A nanobody against an XRE family transcriptional regulator

The site on this XRE family transcriptional regulator posed a mixed chemical problem. Its helices presented aliphatic and aromatic side chains, while the neighbouring loops carried charges of both signs and exposed peptide groups. A binder had to cover the nonpolar surface while compensating any polar group that it removed from water.

The target sequence was: MEGLSHRLKQRREEMKFTQAKLGELAGMSQQSIQLIEAGETQRPRKLIELATALKCDAAWLIYGSTGPRAA

The starting binder, a nanobody of 121 residues, was: QVQLVESGGGMVQPGGSLRLSCAASGFGEGEYLESWVRRAPGKGPEWVSTIIDEAGYISYADSVKGRFTISRDNAKNTLYLQMNSLKPEDTALYYCVRIILSDGPGGEIHWGQGTQVTVSS

Backbone model:
């Protein structure tokens, strides 16, 4: 199973963002994004900011296909 | 020792209402994402609703929008789900879930024992 790490990476790549660009938009370092995508940070404090930058629902990032997903 | 205790489930007729409660205890200070997740017979878990109260964030699954309302009472450290216009497909075991947000490794997810909601004529 892949939680946040897979969905974050998938959505970031769909948006054509580098990890550094997503970090800039969410107020996080590139290294922080890398840790999430590696599965090291599973419940980040900036979850809402990440969802906003990726134009998706925070609940979808956490719960996956059972939640709504905004484009 | 942390604990989430759901209550308020029961049997109702279609079109009826129930209010679920989830009393939390033993949690320290922190940023929490709180959710209701349900499990119908023979199915996997289905996310219902999430609140991050400090962020003013509330979200619902499409299947319950307009019928269910998530809220919390900070003084009682209690999460609620008001369920109106209930349908047979809402029949499920409803779990309260609390996620502790953290920038470190891990982060914690806690589940209650669940409270049964049965909608039948």
């Amino acid at each position: 199973m892949e939680g946040l790490s897979h969905r974050l990476k998938q959505r970031r790549e769909e948006m054509k963002f580098t990890q550094a660009k997503l970090g800039e938009l969410a107020g996080m370092s590139q290294q922080s994004i890398q840790l999430i995508e590696a599965g090291e940070t599973q419940r980040p404090r900036k979850l809402i900011e990440l969802a906003t930058a990726l134009k998706c629902d925070a609940a979808w990032l956490i719960y996956g296909s059972t939640g709504p997903r905004a484009a | 020792q942390v604990q989430l205790v759901e209550s308020g489930g029961g049997m109702v007729q279609p079109g009826g209402s129930l209010r679920l409660s989830c009393a939390a205890s033993g949690f320290g200070e922190g940023e929490y994402l709180e959710s209701w997740v349900r499990r119908a017979p023979g199915k996997g878990p289905e996310w219902v609703s999430t609140i991050i109260d400090e962020a003013g964030y509330i979200s619902y699954a499409d299947s319950v929008k307009g019928r269910f309302t998530i809220s919390r009472d900070n003084a009682k450290n209690t999460l609620y789900l008001q369920m109106n216009s209930l349908k047979p497909e809402d029949t499920a075991l409803y779990y309260c879930v609390r996620i502790i947000l953290s920038d470190g490794p891990g982060g914690e997810i806690h589940w209650g024992q669940g409270t049964q909601v049965t909608v039948s004529s």

Both the structures and the effect of each change on binding were computed rather than measured. Residues were numbered sequentially along each chain, without an antibody numbering scheme. Every change was made in the binder, and each variant was compared with its parent, the best design up to that point.

With S35R, the predicted affinity for the target fell sharply. In the parent, Ser35 of CDR1 lay against target Tyr63 and formed a hydrogen bond to it. The arginine variant could not be placed reliably on the target, perhaps because a long, charged side chain did not fit where the small hydroxyl had sat.

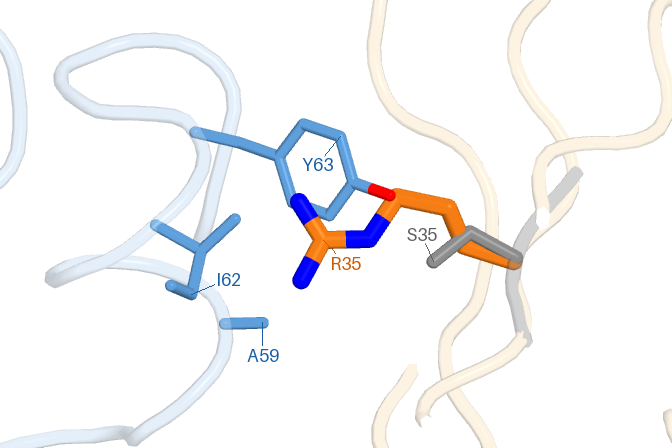
S35R laid onto the parent's pose near target Ala59, Ile62 and Tyr63, with the old side chain gray, the new one orange and target residues blue. These views use one predicted model apiece and draw its polar contacts as dashes; only those that persist from model to model count as bonds in the text.

G104N with G106E probably left the binder holding the target about as tightly, according to the prediction. These CDR3 glycines had only grazed the target, Gly104 at Glu40 and Thr41, and Gly106 at Glu40 and Gln42. Neither replacement made a lasting contact, and the parent was retained.

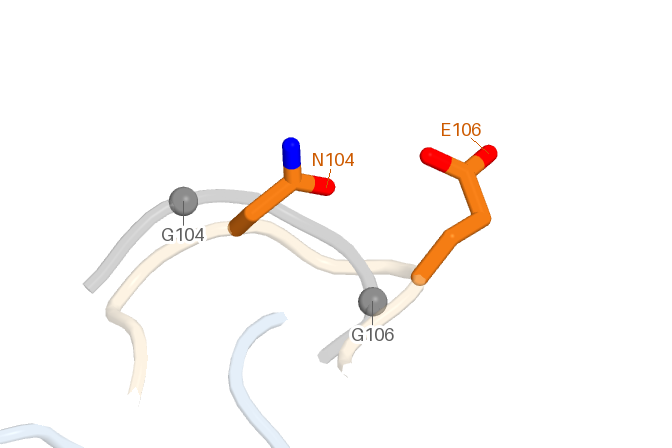
G104N and G106E, with no target residue close enough to be drawn.

Carrying S102T, the binder was expected to attach with about equal firmness. Ser102 of CDR3 formed a backbone-to-backbone hydrogen bond with target Arg43, and threonine preserved it. A main-chain bond was plausibly indifferent to the added methyl group. The change was not kept.

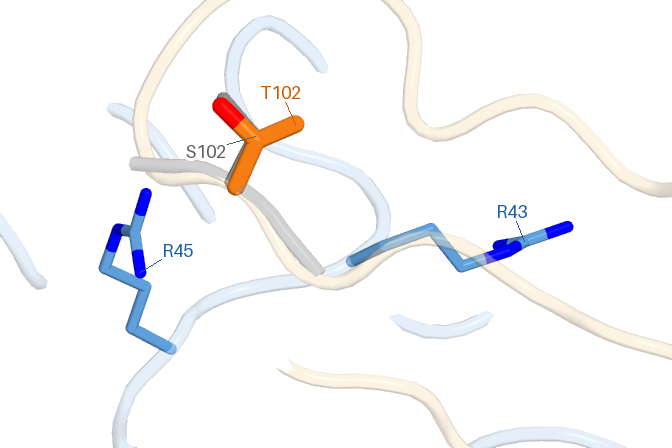
S102T beside target Arg43 and Arg45.

The variant with T50Y and L101I was predicted to bind far less tightly than the parent. Thr50 of CDR2 had lightly touched target Ala59 and Tyr63, while Leu101 of CDR3 rested on target Arg43 and Arg45. No dependable complex emerged. Crowding by the tyrosine ring or the altered branching of isoleucine could have been responsible.

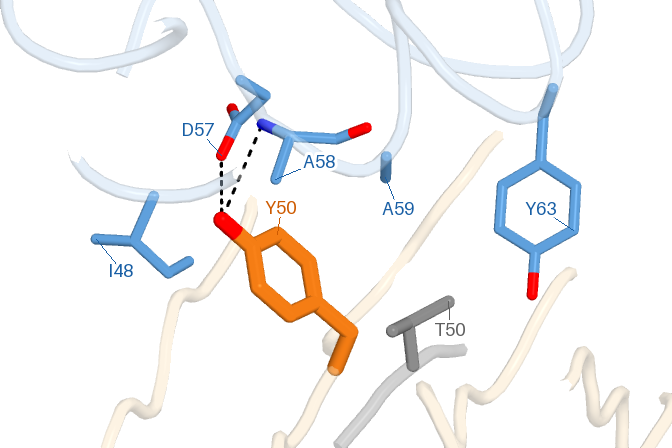
T50Y with target Ile48, Asp57, Ala58, Ala59 and Tyr63.

Against the target, the variant with S59F and G107F performed far worse than the parent in the calculations. Ser59 of CDR2 had formed a hydrogen bond to target Asp57, and Gly107 of CDR3 had skimmed target Arg43. A phenyl ring could not replace the serine's bond and might not have fitted in the glycine's place, but the variant's binding geometry remained uncertain.

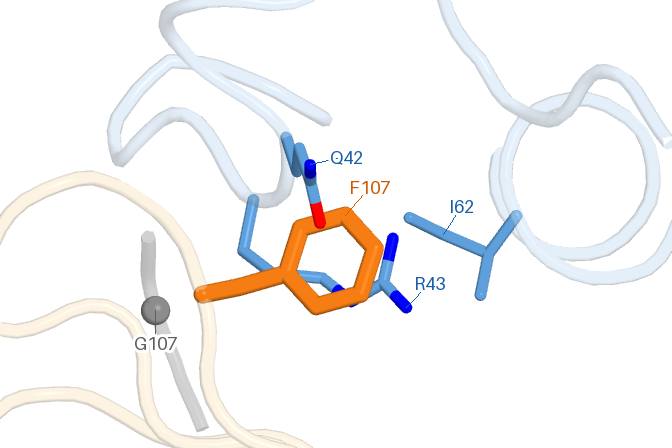
G107F laid onto the parent's pose near target Gln42, Arg43 and Ile62.

With D103L, the computed affinity dropped steeply. Asp103 of CDR3 had lain against target Arg45, hydrogen-bonded to that residue's backbone, and used its own backbone to bond to target Thr41. The variant had no well-defined position on the target. Leucine resembles aspartate in shape but has no side-chain acceptor, which suggested that polarity mattered here.

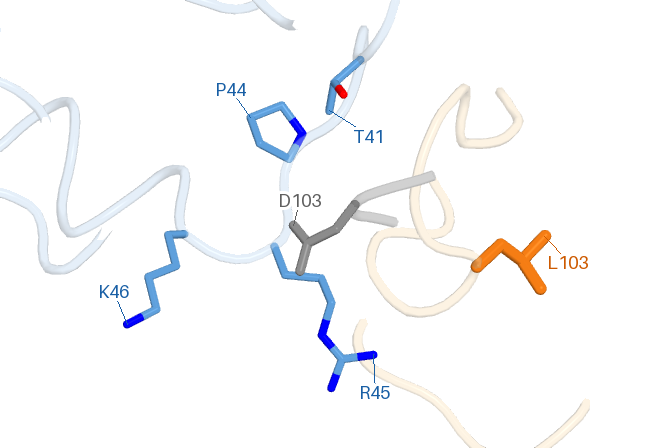
D103L laid onto the parent's pose beside target Thr41, Pro44, Arg45 and Lys46.

V97Y with G107A probably left the binder gripping much less tightly, as modelled. Binder Val97 and Gly107 had made only glancing contact with target Tyr63 and Arg43, respectively, and the variant could not be seated with confidence. Either position might have lacked room for a larger residue, and alanine might also have restricted the loop's backbone.

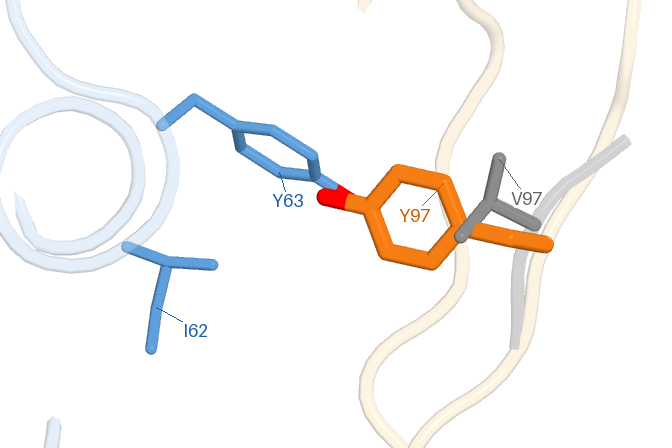
V97Y laid onto the parent's pose near target Ile62 and Tyr63.

Carrying L101V and G107S, the binder was predicted to attach less firmly. Valine shortened the side chain that had reached target Arg43 and Arg45, while serine added bulk close to Arg43. Without a trustworthy bound structure, the loss could not be assigned to either change.

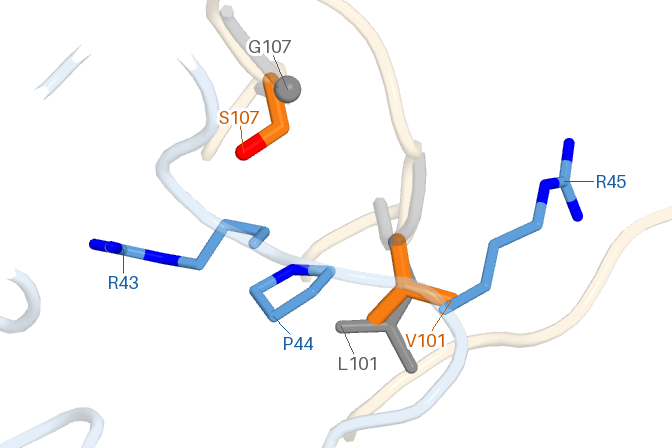
L101V and G107S with target Arg43, Pro44 and Arg45.

The S35I variant was expected to bind less tightly than the parent. Isoleucine removed the hydroxyl that had bonded to target Tyr63, and the new contacts could not be established. Since a hydrophobic and a charged replacement had both fared worse, the position seemed to favor small size, the serine's hydrogen bond, or both.

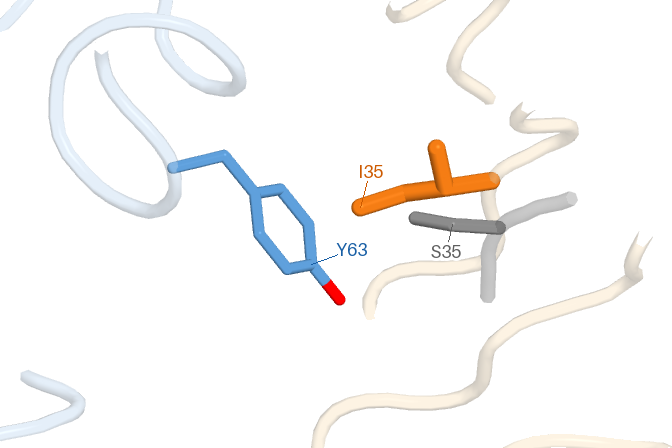
S35I beside target Tyr63.

The variant with S35L and S59K performed much worse than the parent in the predictions. It replaced the serines that had hydrogen-bonded to target Tyr63 and Asp57, and yielded no convincing complex. Earlier results at position 35 cast suspicion on the leucine, although this pair alone could not separate the effects.

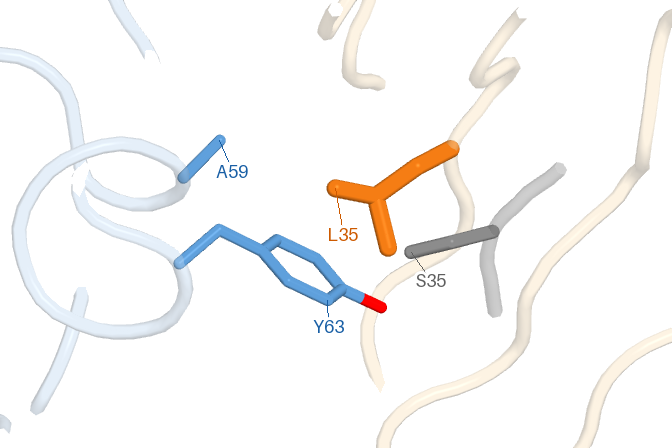
S35L with target Ala59 and Tyr63.

With S35A and L101S, the modelled affinity fell greatly. Alanine gave up the hydrogen bond to target Tyr63, and serine gave up most of the hydrocarbon that had met target Arg43 and Arg45. The bound arrangement was unresolved. Because both side chains became smaller, lost interactions seemed a likelier cause than crowding.

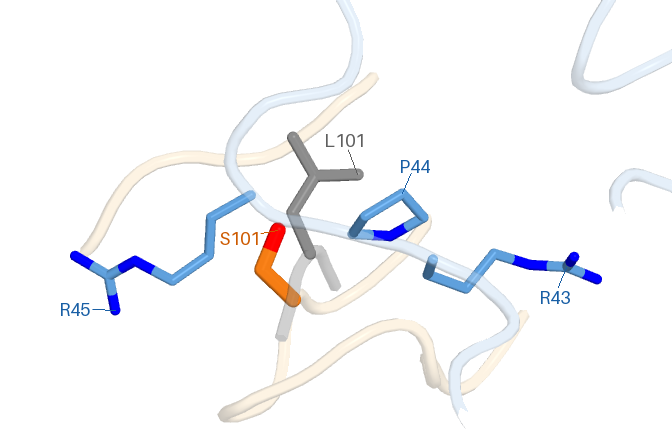
L101S laid onto the parent's pose near target Arg43, Pro44 and Arg45.

Y57L with S59H probably loosened the binder's hold, by the computed comparison. Tyr57 of CDR2 had rested on target Ile48 and Ala58, with hydrogen bonds to Asp57 and the backbone of Ala58 and Ala59. Leucine kept only the Ile48 contact, and His59 found no steady partner. Elsewhere, binder Ile99 and Ile109 gained contact with target Ile62 and Arg43, respectively, while binder Leu33 lost its packing against target Tyr63. The new packing apparently did not repay what had been lost.

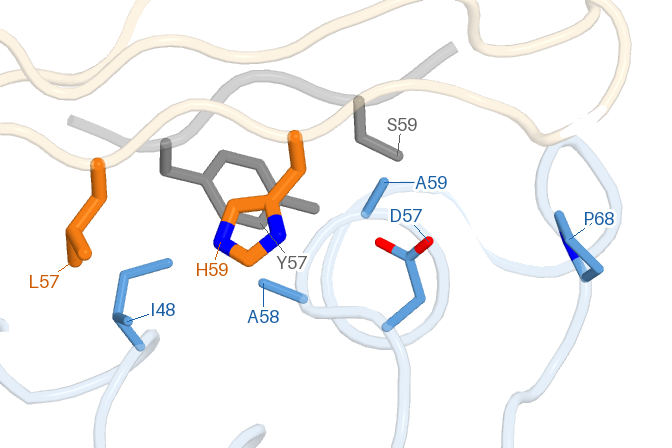
Y57L and S59H with target Ile48, Asp57, Ala58, Ala59 and Pro68.

Carrying S59R, the binder was predicted to attach about as firmly as before. Arginine exchanged the serine's hydrogen bond to target Asp57 for a salt bridge and lay along target Asp57 and Pro68. The cost of desolvating and ordering a long charged side chain may have offset these contacts. The parent stayed in place.

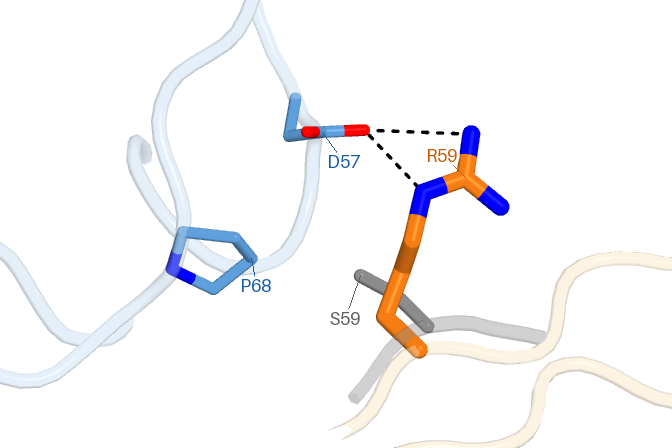
S59R beside target Asp57 and Pro68.

The variant with S59P and D103I was expected to bind far more weakly than the parent. Neither new side chain could reproduce the hydrogen bonds to target Asp57 and the Arg45 backbone, and no reliable placement was found. The result echoed D103L, though proline might also have distorted the CDR2 backbone.

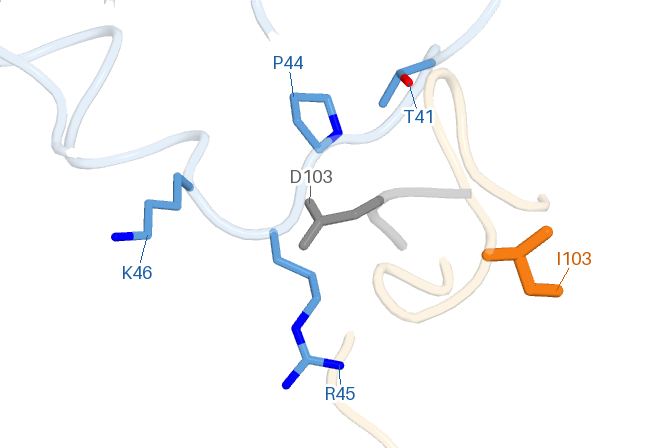
D103I laid onto the parent's pose near target Thr41, Pro44, Arg45 and Lys46.

Against the target, the S59K variant performed on par with the parent in the calculations and was not carried forward. Lysine lay against target Asp57 and replaced the serine's hydrogen bond with a salt bridge, but binder Tyr57 lost its own bond to that aspartate. The exchange appeared even. It also pointed to S35L as the main liability in the earlier pairing with S59K.

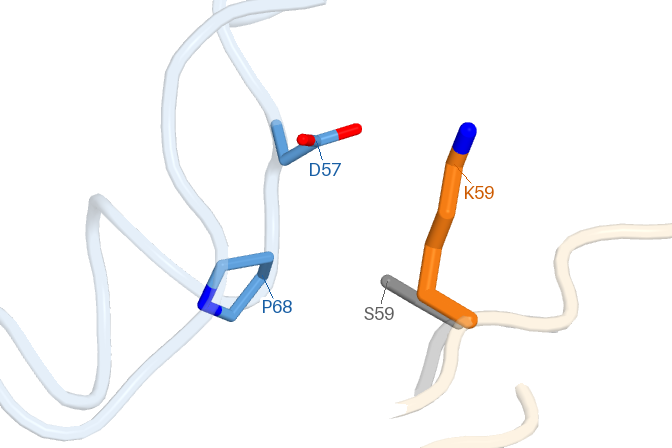
S59K beside target Asp57 and Pro68.

With L101Q and G107Y, the predicted affinity declined severely. A polar amide replaced the leucine that had rested on target Arg43 and Arg45, and a large ring replaced the glycine beside Arg43. The complex could not be modelled with any certainty. Every variant altering either position had fared worse, but neither position had been changed alone.

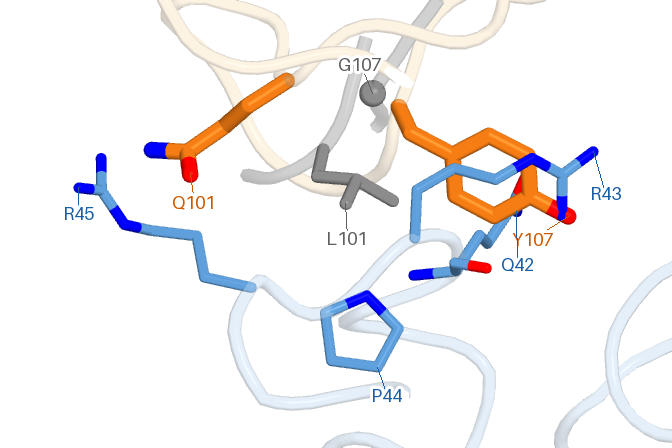
L101Q and G107Y laid onto the parent's pose with target Gln42, Arg43, Pro44 and Arg45.

G104E probably left the binder holding the target more tightly, as computed, and this variant became the parent. Gly104 had brushed target Glu40 and Thr41, whereas the glutamate made no persistent contact, and binder Asp103 lost its backbone bond to target Thr41. The contacts did not explain the gain. Longer-range attraction to the target's basic loop residues was one possibility.

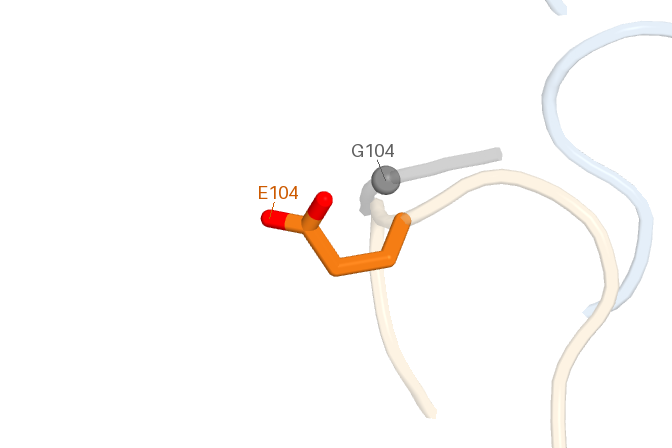
G104E, with no target residue close enough to be drawn.

Carrying E34D and I100V in addition, the binder was predicted to attach more firmly, and both changes were kept. Binder residue 34 had no stable target contact in either form, and residue 100 only grazed target Arg43 before and after. Binder Leu33 lost its close packing with target Tyr63. Shortening these side chains might have altered how CDR1 and CDR3 settled, but the contacts offered no direct explanation.

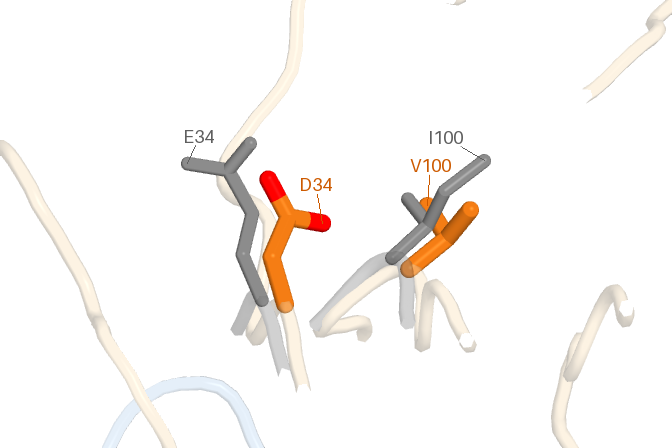
I100V and E34D, with no target residue close enough to be drawn.

The variant with L33M and I109D was expected to bind far more tightly than its parent, and it was retained. Leu33 of CDR1 had only just reached target Leu47, Ile62 and Tyr63, whereas the longer, unbranched methionine nestled against all of them and Ala59. In CDR3, Asp109 turned a marginal contact with target Arg43 into a salt bridge. Binder Tyr57 also gained packing against target Asp57, while binder Leu101 lost its packing against Arg43. Better filling of the nonpolar surface and the new charge pair were both plausible contributors, and their shares were not separated.

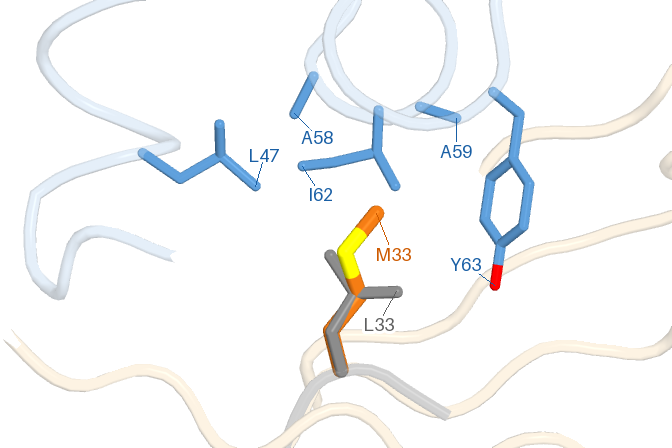
L33M with target Leu47, Ala58, Ala59, Ile62 and Tyr63.

This last variant was the best overall. It carried L33M, E34D, I100V, G104E and I109D, had a confidently modelled interface, and was predicted to bind far better than the starting design.

Its sequence was: QVQLVESGGGMVQPGGSLRLSCAASGFGEGEYMDSWVRRAPGKGPEWVSTIIDEAGYISYADSVKGRFTISRDNAKNTLYLQMNSLKPEDTALYYCVRIVLSDEPGGEDHWGQGTQVTVSS

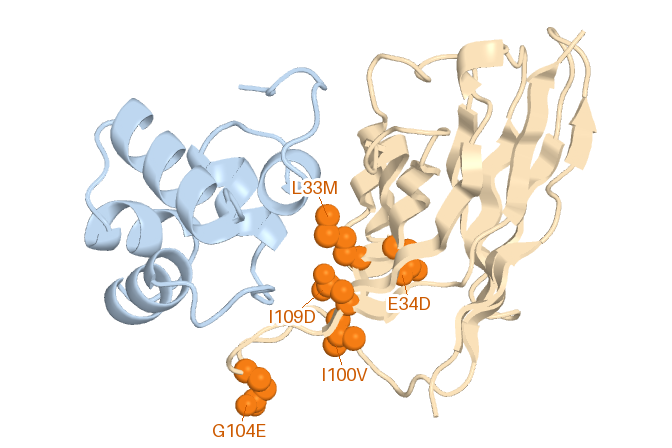
The whole final complex, with the target pale blue, the binder pale orange and the side chains that differ from the start shown as orange spheres.

On the target's helices, the predictions favored close nonpolar cover supported by well-placed hydroxyl groups. In the best design, flexible Met33 spanned target Leu47, Ala59, Ile62 and Tyr63. Binder Val37 and Trp47 also met Tyr63, binder Ile52 and Ala55 covered target Ile48, and binder Leu101 now lay on target Leu47. A small serine at position 35 suited target Tyr63, and tyrosine at position 57 combined packing with hydrogen bonds around target Asp57. Position 59 accepted serine, arginine or lysine, each able to donate a hydrogen bond to that aspartate.

Along the target's loop from Glu40 to Arg45, the predictions favored acidic side chains and backbone pairing. Binder Glu31 and Asp109 formed salt bridges with target Arg45 and Arg43, respectively, and binder Asp103 bonded to the Arg45 backbone. Binder Ser102 and Gly106 paired with the loop through their main chains, and glutamate was preferred at position 104 despite lacking a direct partner. The clearest changes to avoid were larger residues at position 35 and hydrophobic residues at 103. On the weaker evidence of paired changes, the predictions also favored keeping Tyr57 and Leu101 and adding no bulk at positions 50, 97 and 107.